# Substitutions in a nanobody designed against the UPF0102 protein Sulba_0188

The starting design was a nanobody modelled against a helical face of the bacterial UPF0102 protein Sulba_0188. All structures and outcomes described here come from prediction, not from measurement in an assay. Residues are numbered sequentially along each chain, not by an antibody scheme.

Target sequence: MSVKIGKEAEERACAYLEDEGYAILERNFYSKFGEIDVIALKESTLHFCEVKYSKRYDPIVRITPAKMQKIIKTIHYYLLTHKTRYDYQMDAILITNEKIEIIKNISY

Starting nanobody: EVQLVESGGGLVQAGESLRLSCAASGSTSGIFLSGWYRQPPGKQREGVAAIFDGDEIIYAESVKGRFAISKANAKNTVYLQMNSLRPEDTAVYYCKVMDLGNQYWGQGTQVTVSS

Here is the predicted structure of the unmutated complex.
């Protein structure tokens, strides 16, 4: 995915999340383990979001085991370095030319 | 399936030390994150320390310099050495481990620090 297309997809994801009542806490959060595209809060739950762009709708979220480990380590880095009292989950934000969809709880 | 058993909690005076242990059994080869969380009285559970499969260690700011996490791979055991204990460290301490499919929690062990 080109840098321009990835940035536009992330902007669309954040706008969609805000319209759905999420508060955006972080974008492109980096750790020594990896990156989280968007961190958002809704109803006292932290959502660690991966943004996926596809030209065509594909409801199957594909994350390699290695990438999943990096994301989970980065989530726990965030949780330990930020004094948070919220529950959390990992979500995917699927973006196509036609629609945006949240796929909840993709790690477990 | 992974099972965790914590031990080492108790009642101590401020300034003293305790060492918590968390022994893991079952399908432990896939574990890439081990850590300690605590729930103070009337408060939400918070992270304390984590150790990762590459031996990377992260501490919560409130315990940095006082607590030390370590592991003994041959025993599938994670330790939390808690030094210079304060009344605000009073909590139920939970061990947590993760593999790609699951997170697992211990039963919790009470630590009470009196002034």
């Amino acid at each position: 995915m080109s840098v321009k297309i990835g940035k536009e997809a992330e902007e669309r994801a954040c706008a969609y999340l805000e319209d759905e009542g999420y508060a955006i806490l972080e974008r492109n959060f980096y750790s020594k383990f990896g990156e989280i595209d968007v961190i958002a809060l809704k109803e006292s739950t932290l959502h660690f979001c991966e943004v996926k762009y596809s030209k065509r709708y594909d409801p199957i979220v594909r994350i390699t085991p290695a990438k999943m480990q990096k994301i989970i380590k980065t989530i726990h880095y965030y949780l330990l370095t930020h004094k948070t009292r919220y529950d959390y989950q990992m979500d995917a934000i699927l973006i196509t030319n036609e629609k945006i969809e949240i796929i909840k709880n993709i790690s477990y | 399936e992974v099972q965790l058993v914590e031990s080492g909690g108790g009642l101590v005076q401020a300034g003293e030390s305790l060492r918590l242990s968390c022994a893991a059994s079952g399908s432990t080869s896939g574990i890439f994150l081990s850590g300690w969380y605590r729930q103070p009285p009337g408060k939400q559970r918070e992270g304390v320390a984590a150790i990762f499969d590459g031996d990377e260690i992260i501490y919560a700011e409130s315990v940095k310099g006082r607590f030390a996490i370590s592991k003994a791979n041959a025993k599938n055991t994670v330790y939390l050495q808690m030094n210079s204990l304060r009344p605000e460290d009073t909590a139920v301490y939970y061990c947590k481990v993760m593999d790609l499919g699951n997170q697992y929690w211990g039963q919790g062990t009470q630590v009470t620090v009196s002034s």

In CDR1, F32 packed against target Q69, I72 and K73, and L33 against target H76. In CDR2, F52 lay on target F33 and K73, D53 formed a salt bridge with that lysine, E56 met target K32 and F33, and I58 covered target F33, Y77 and L80. In CDR3, K96 hydrogen-bonded to target H76, M98 touched target I72, H76 and Y108, and L100 rested on target P65, M68 and Q69. Framework Q44 reached target R85.

Each variant was built on and compared with the current lead, initially this design. All substitutions were in the binder.

## D53T, I58R and L100V

Together, D53T, I58R and L100V were predicted to weaken binding greatly and were not kept. The variant could not be placed reliably on the target. Removing the salt bridge to target K73 and putting a charge on the hydrophobic patch of target F33, Y77 and L80 were both plausible costs, but no single substitution could be blamed.

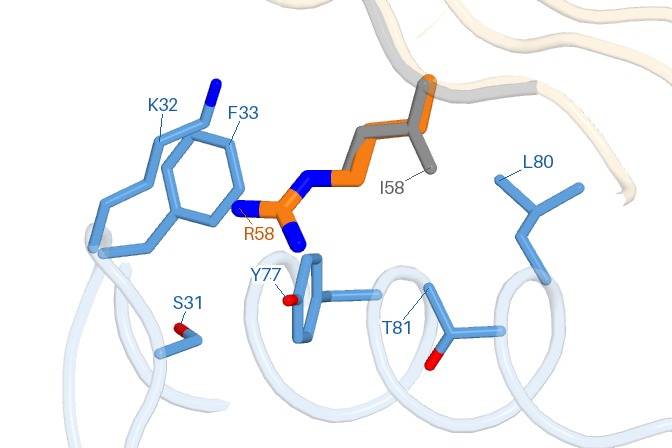
I58R, overlaid on the earlier pose near target F33, Y77 and L80, with the old side chain gray, the new one orange and target residues blue. Dashes in these pictures mark polar contacts in a single prediction; the text follows the consensus of the predictions, so the two can differ.

## D99S

The CDR3 substitution D99S was computed to be favorable, and the variant became the current lead. Aspartate had only grazed target Y108, serine made no consistent contact, and binder M98 lost its packing on Y108. These contacts did not explain the gain, which may have reflected the loss of a charge or a change in loop conformation.

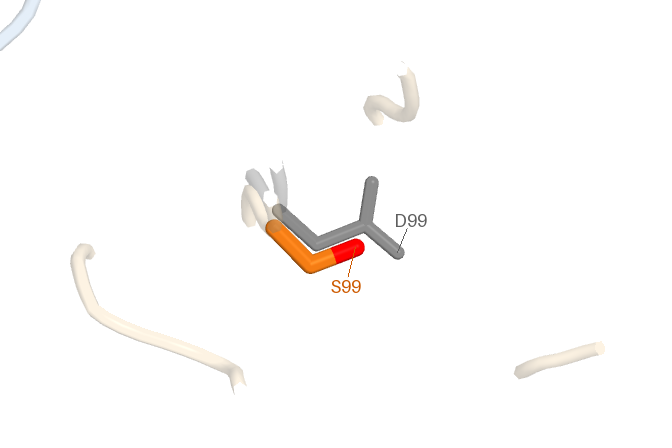
D99S, with no target residue close enough to be drawn.

## A50P

A50P in CDR2 left predicted binding essentially unchanged and was not adopted. Proline packed against target L80, which alanine had scarcely reached. Binder E56 also gained a salt bridge to target K32, while binder D53 and I58 added packing on target K73 and F33, respectively. The extra contacts brought no evident advantage.

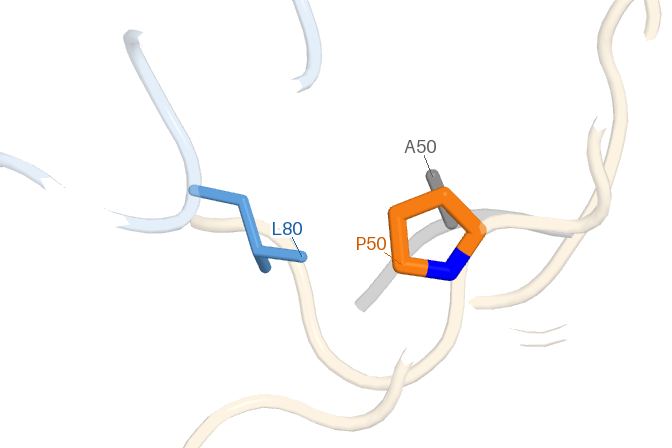
A50P beside target L80.

## Y59N

Y59N was computed to be neutral, so the current lead stood. Tyrosine and asparagine both made only marginal contact with target L80, although neighboring binder I58 gained packing on target F33. The aromatic ring at this CDR2 position appeared to contribute little.

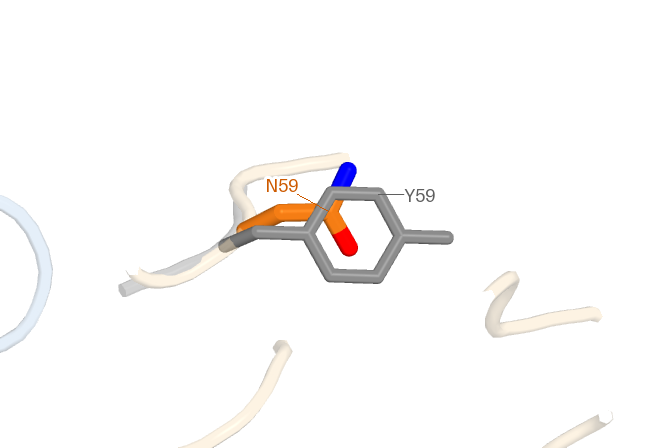
Y59N, with no target residue near enough to show.

## L100I

With L100I, the modelled interface deteriorated, and leucine was retained. Isoleucine still packed on target M68 and Q69 but no longer on P65. Because the two side chains are isomers of similar hydrophobicity, this site probably discriminated by shape.

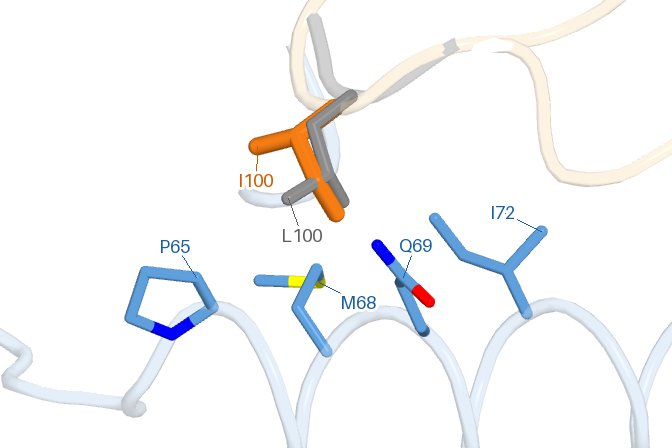
L100I among target P65, M68, Q69 and I72.

## F52R

F52R was predicted to impair binding severely and was discarded. Phenylalanine had packed between target F33 and K73, whereas the arginine variant had no dependable pose. An aromatic ring can lie against both another ring and the aliphatic stem of a lysine. Arginine presumably gave up that fit while bringing a positive charge close to target K73.

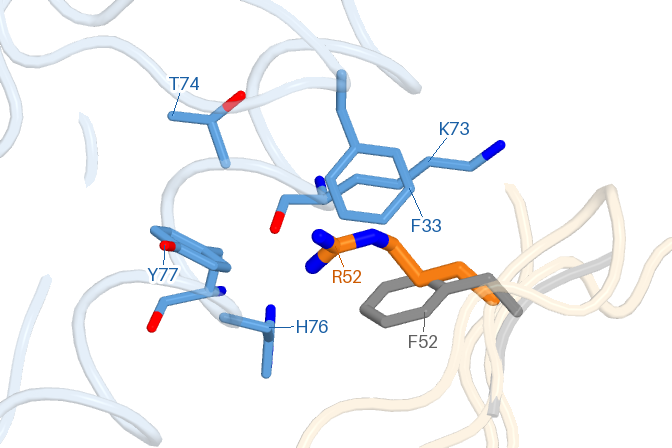
F52R, overlaid on the earlier pose near target F33, K73, H76 and Y77.

## I58V, K96L and G101Y

The combination of I58V, K96L and G101Y was predicted to strengthen binding, and all three joined D99S in the current lead. The smaller V58 kept the packing on target Y77 and L80 and added F33. Binder K96 had hydrogen-bonded to target H76 and Y88, whereas leucine merely brushed H76. Binder Y101 lightly touched target P65 and Y108, where glycine had grazed only the latter.

Elsewhere, binder F52 extended onto target H76 and L80, and binder D53 gained a hydrogen bond to target Q69. Closer seating of CDR2 may have outweighed the lost lysine hydrogen bonds, but the individual contributions were not resolved.

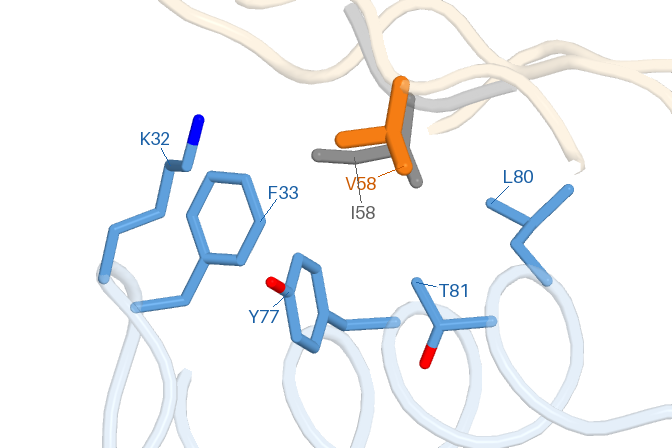
I58V facing target F33, Y77 and L80.

## I57T

I57T made no appreciable difference to predicted binding and was left out. Isoleucine had no persistent target contact, while the threonine variant formed a backbone hydrogen bond to target K32. Possibly offsetting this, binder E56 lost its salt bridge to that lysine, and binder F52 withdrew from target H76 and L80.

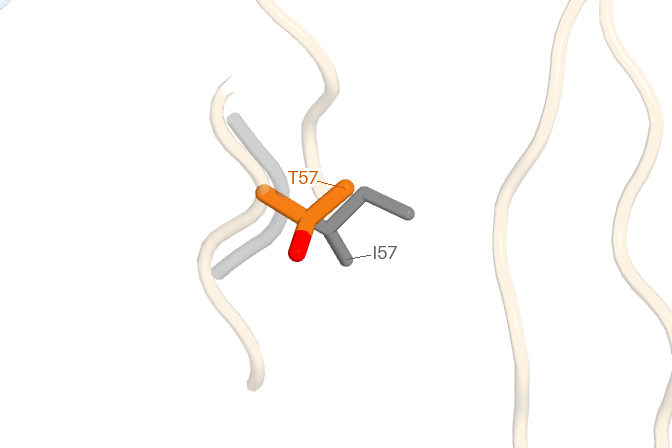
I57T, with no target residue within drawing range.

## F52S, D53R and Y101F

Introducing F52S, D53R and Y101F was computed to be highly unfavorable, and the current lead was kept. No credible pose emerged. Serine removed a ring that had contacted target F33, K73, H76 and L80, and arginine reversed the charge that had paired with target K73. These seemed likelier causes than the loss of a hydroxyl from peripheral binder Y101, although the three were not tested separately.

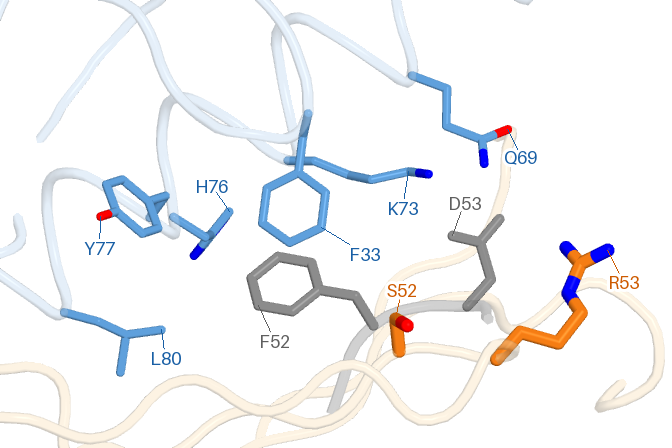
F52S and D53R, overlaid on the earlier pose near target F33, Q69, K73, H76 and L80.

## Y101Q

The modelled interface was about as good with Y101Q as without it, and tyrosine stayed. Glutamine preserved the faint contact with target Y108 but not that with P65. Binder M98 and S99, which in the current lead made a packing contact and a backbone hydrogen bond with Y108, respectively, lost both. This edge of the interface appeared tolerant of rearrangement.

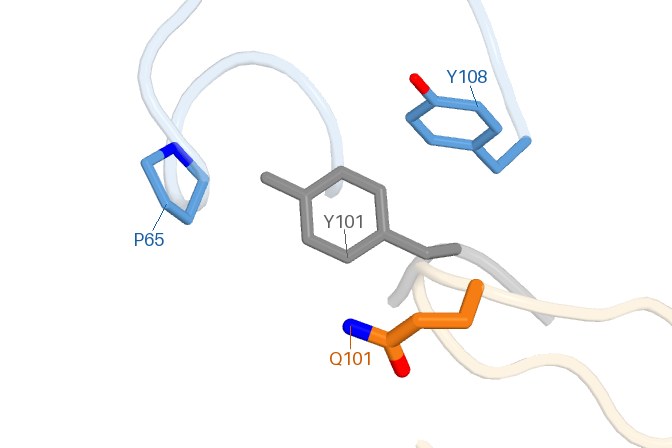
Y101Q near target P65 and Y108.

## N102T

N102T was predicted neither to improve nor to impair binding and was not carried forward. Asparagine had been at the limit of contact with target Y108, and threonine had no regular partner, consistent with a peripheral CDR3 position. Binder M98 also lost its packing on target I72 and H76, without an evident penalty.

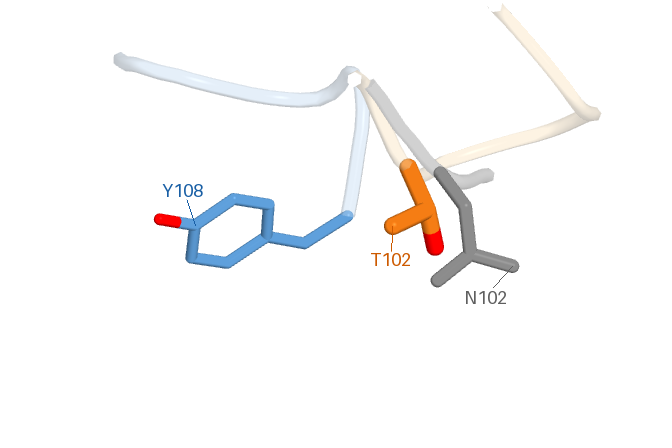
N102T near target Y108.

## Y101V

For Y101V, the computed effect was negligible, leaving the current lead in place. Valine packed on target Y108 more definitely than tyrosine had, but the contacts of binder M98 and S99 with that residue were again lost. Aromatic, polar and small hydrophobic side chains had thus all served similarly at position 101.

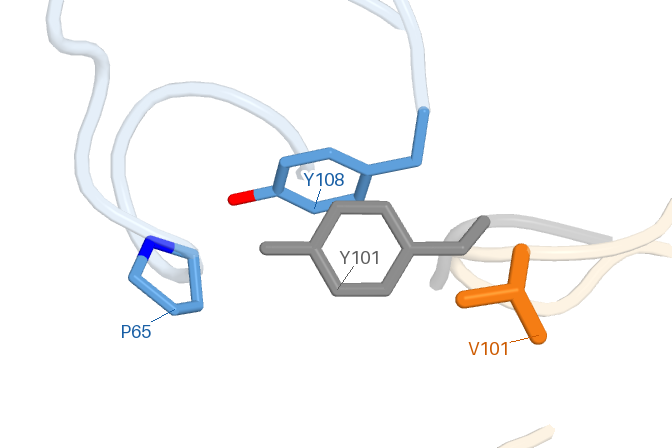
Y101V near target P65 and Y108.

## F32L, L33Y and L96F

The modelled interface deteriorated sharply with F32L, L33Y and L96F, and none was retained. Binder L32 kept target Q69 and I72 but lost K73. The two new rings added contacts, with binder Y33 reaching target L80 as well as H76, and binder F96 packing on H76.

Meanwhile, binder D53 and S99 lost their hydrogen bonds to target Q69 and Y108, respectively, and binder V58 left target F33. Crowding around target H76 may have shifted the loops, or the ring at binder position 32 may have been missed; this variant could not distinguish the two.

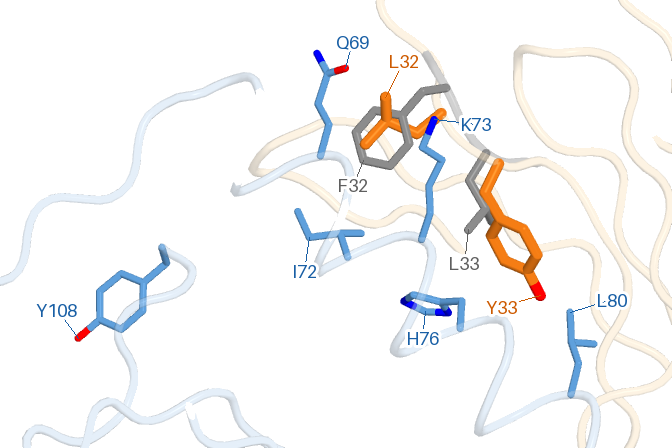
F32L and L33Y along target Q69, I72, K73, H76 and L80.

## V58I, L100F and Q103K

V58I, L100F and Q103K were jointly predicted to weaken binding, so the variant was set aside. Restoring isoleucine at position 58 kept target Y77 and L80 but lost F33. Binder F100 only skimmed target Q69, in place of leucine's packing on P65, M68 and Q69, suggesting that the ring fitted poorly. Binder K103 still lay against target Y108 but lacked glutamine's hydrogen bond to target Y88.

Binder F52 also lost target L80, and binder D53 its hydrogen bond to target Q69. Any of these losses could have contributed.

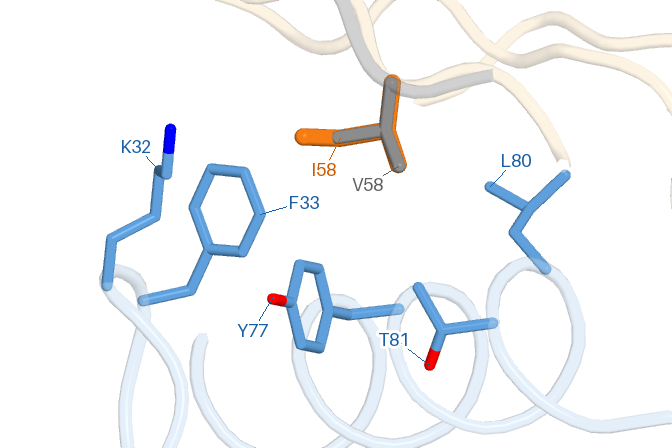
V58I facing target F33, Y77 and L80.

## F32H

F32H in CDR1 was computed to be unfavorable, and phenylalanine remained. Histidine kept the packing on target Q69 and K73 and added a hydrogen bond to Q69, but lost target I72. Binder Y37 and L96 gained packing on target H76, and binder F52 on target Y77. Conversely, binder D53, V58 and M98 lost contacts with target Q69, F33 and H76, respectively. The smaller, more polar ring was probably a poorer match for the hydrophobic surface of target I72.

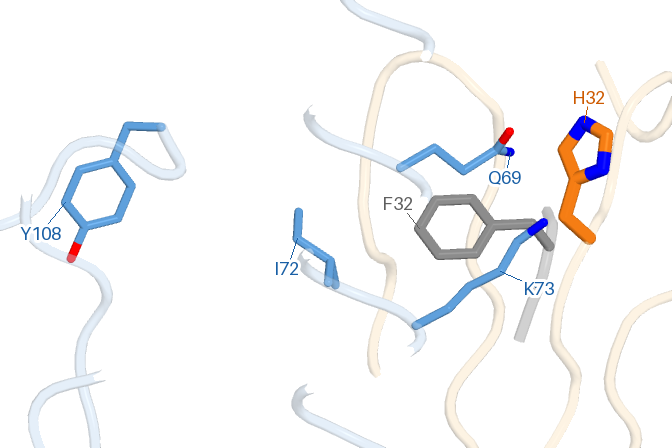
F32H beside target Q69, I72 and K73.

## Y59L

Predicted binding held level with Y59L, which was not taken up. Leucine, like tyrosine, hardly reached target L80. Binder F52 lost its packing on target H76 and L80, and binder E56 its salt bridge to target K32. As with I57T, losing these contacts carried no clear net cost.

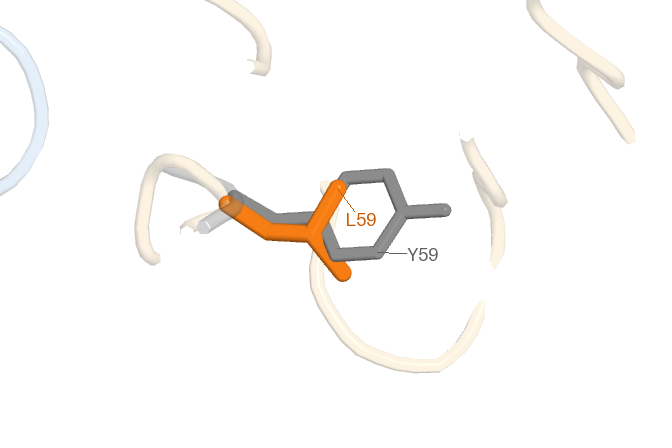
Y59L, with no target residue close enough to appear.

## L100V

On its own, L100V was predicted to improve binding, and the variant became the current lead. Valine preserved leucine's packing on target P65, M68 and Q69 and added Y108. Binder Y101 also settled onto target Y108, while binder M98 and S99 lost their contacts with it.

The shorter side chain may have let CDR3 sit more snugly. Isoleucine is also β-branched, yet had been unfavorable in an earlier lead, so branching alone did not explain the result. Valine's earlier appearance alongside D53T and I58R illustrated how a combination can conceal a potentially useful substitution.

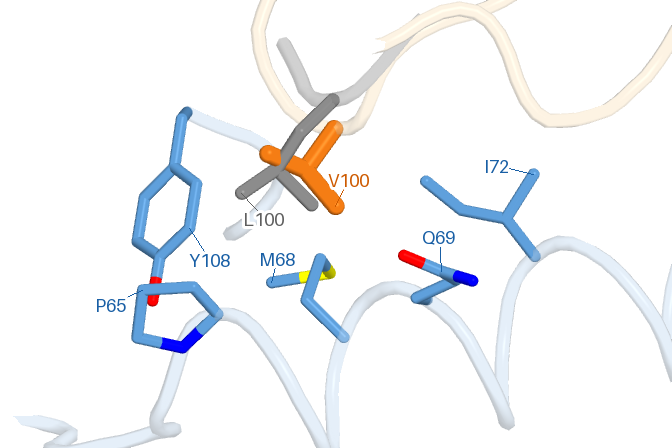
L100V among target P65, M68, Q69, I72 and Y108.

## The final design

The best design overall carried I58V, K96L, D99S, L100V and G101Y. It was predicted to bind far better than the starting nanobody, although its modelled interface was only moderately confident.

Final nanobody: EVQLVESGGGLVQAGESLRLSCAASGSTSGIFLSGWYRQPPGKQREGVAAIFDGDEIVYAESVKGRFAISKANAKNTVYLQMNSLRPEDTAVYYCLVMSVYNQYWGQGTQVTVSS

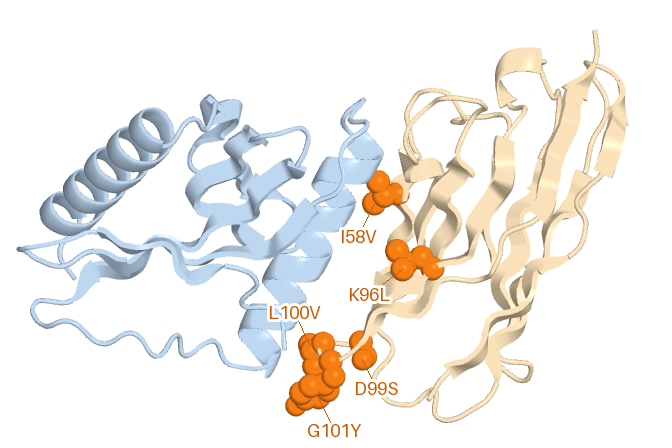
The final complex, with the target pale blue, the binder pale orange and side chains that differ from the start shown as orange spheres.

## What the predictions favored against this target

The predictions favored hydrophobic coverage of the helical surface from target P65 to L80. Phenylalanine was preferred at binder position 32, over target Q69, I72 and K73, and at position 52, against target F33, K73, H76 and L80. Valine suited position 100, beside target P65, M68 and Y108. Valine at 58, on target Y77 and L80, and leucine at 96 were supported only as part of a combination. Binder L33, M98 and framework Y37 packed around target H76 but were never varied individually.

Polar contacts bordered this surface. Binder D53 paired with target K73 and Q69, binder E56 with target K32, and binder Q103 with target Y88. An acidic residue at 53 appeared worth keeping, although it was replaced only in combinations. Serine was favored over aspartate at 99, while positions 50, 57, 59, 101 and 102 tolerated the single substitutions tried.

The predictions argued against arginine at 52, histidine at 32 and isoleucine at 100. Less certainly, they disfavored a positive charge at 53 or 58, a large ring at 100 and added aromatic bulk around target H76. Extra contacts alone did not reliably improve the modelled interface; side chains matched in size and polarity to the target surface appeared to matter more.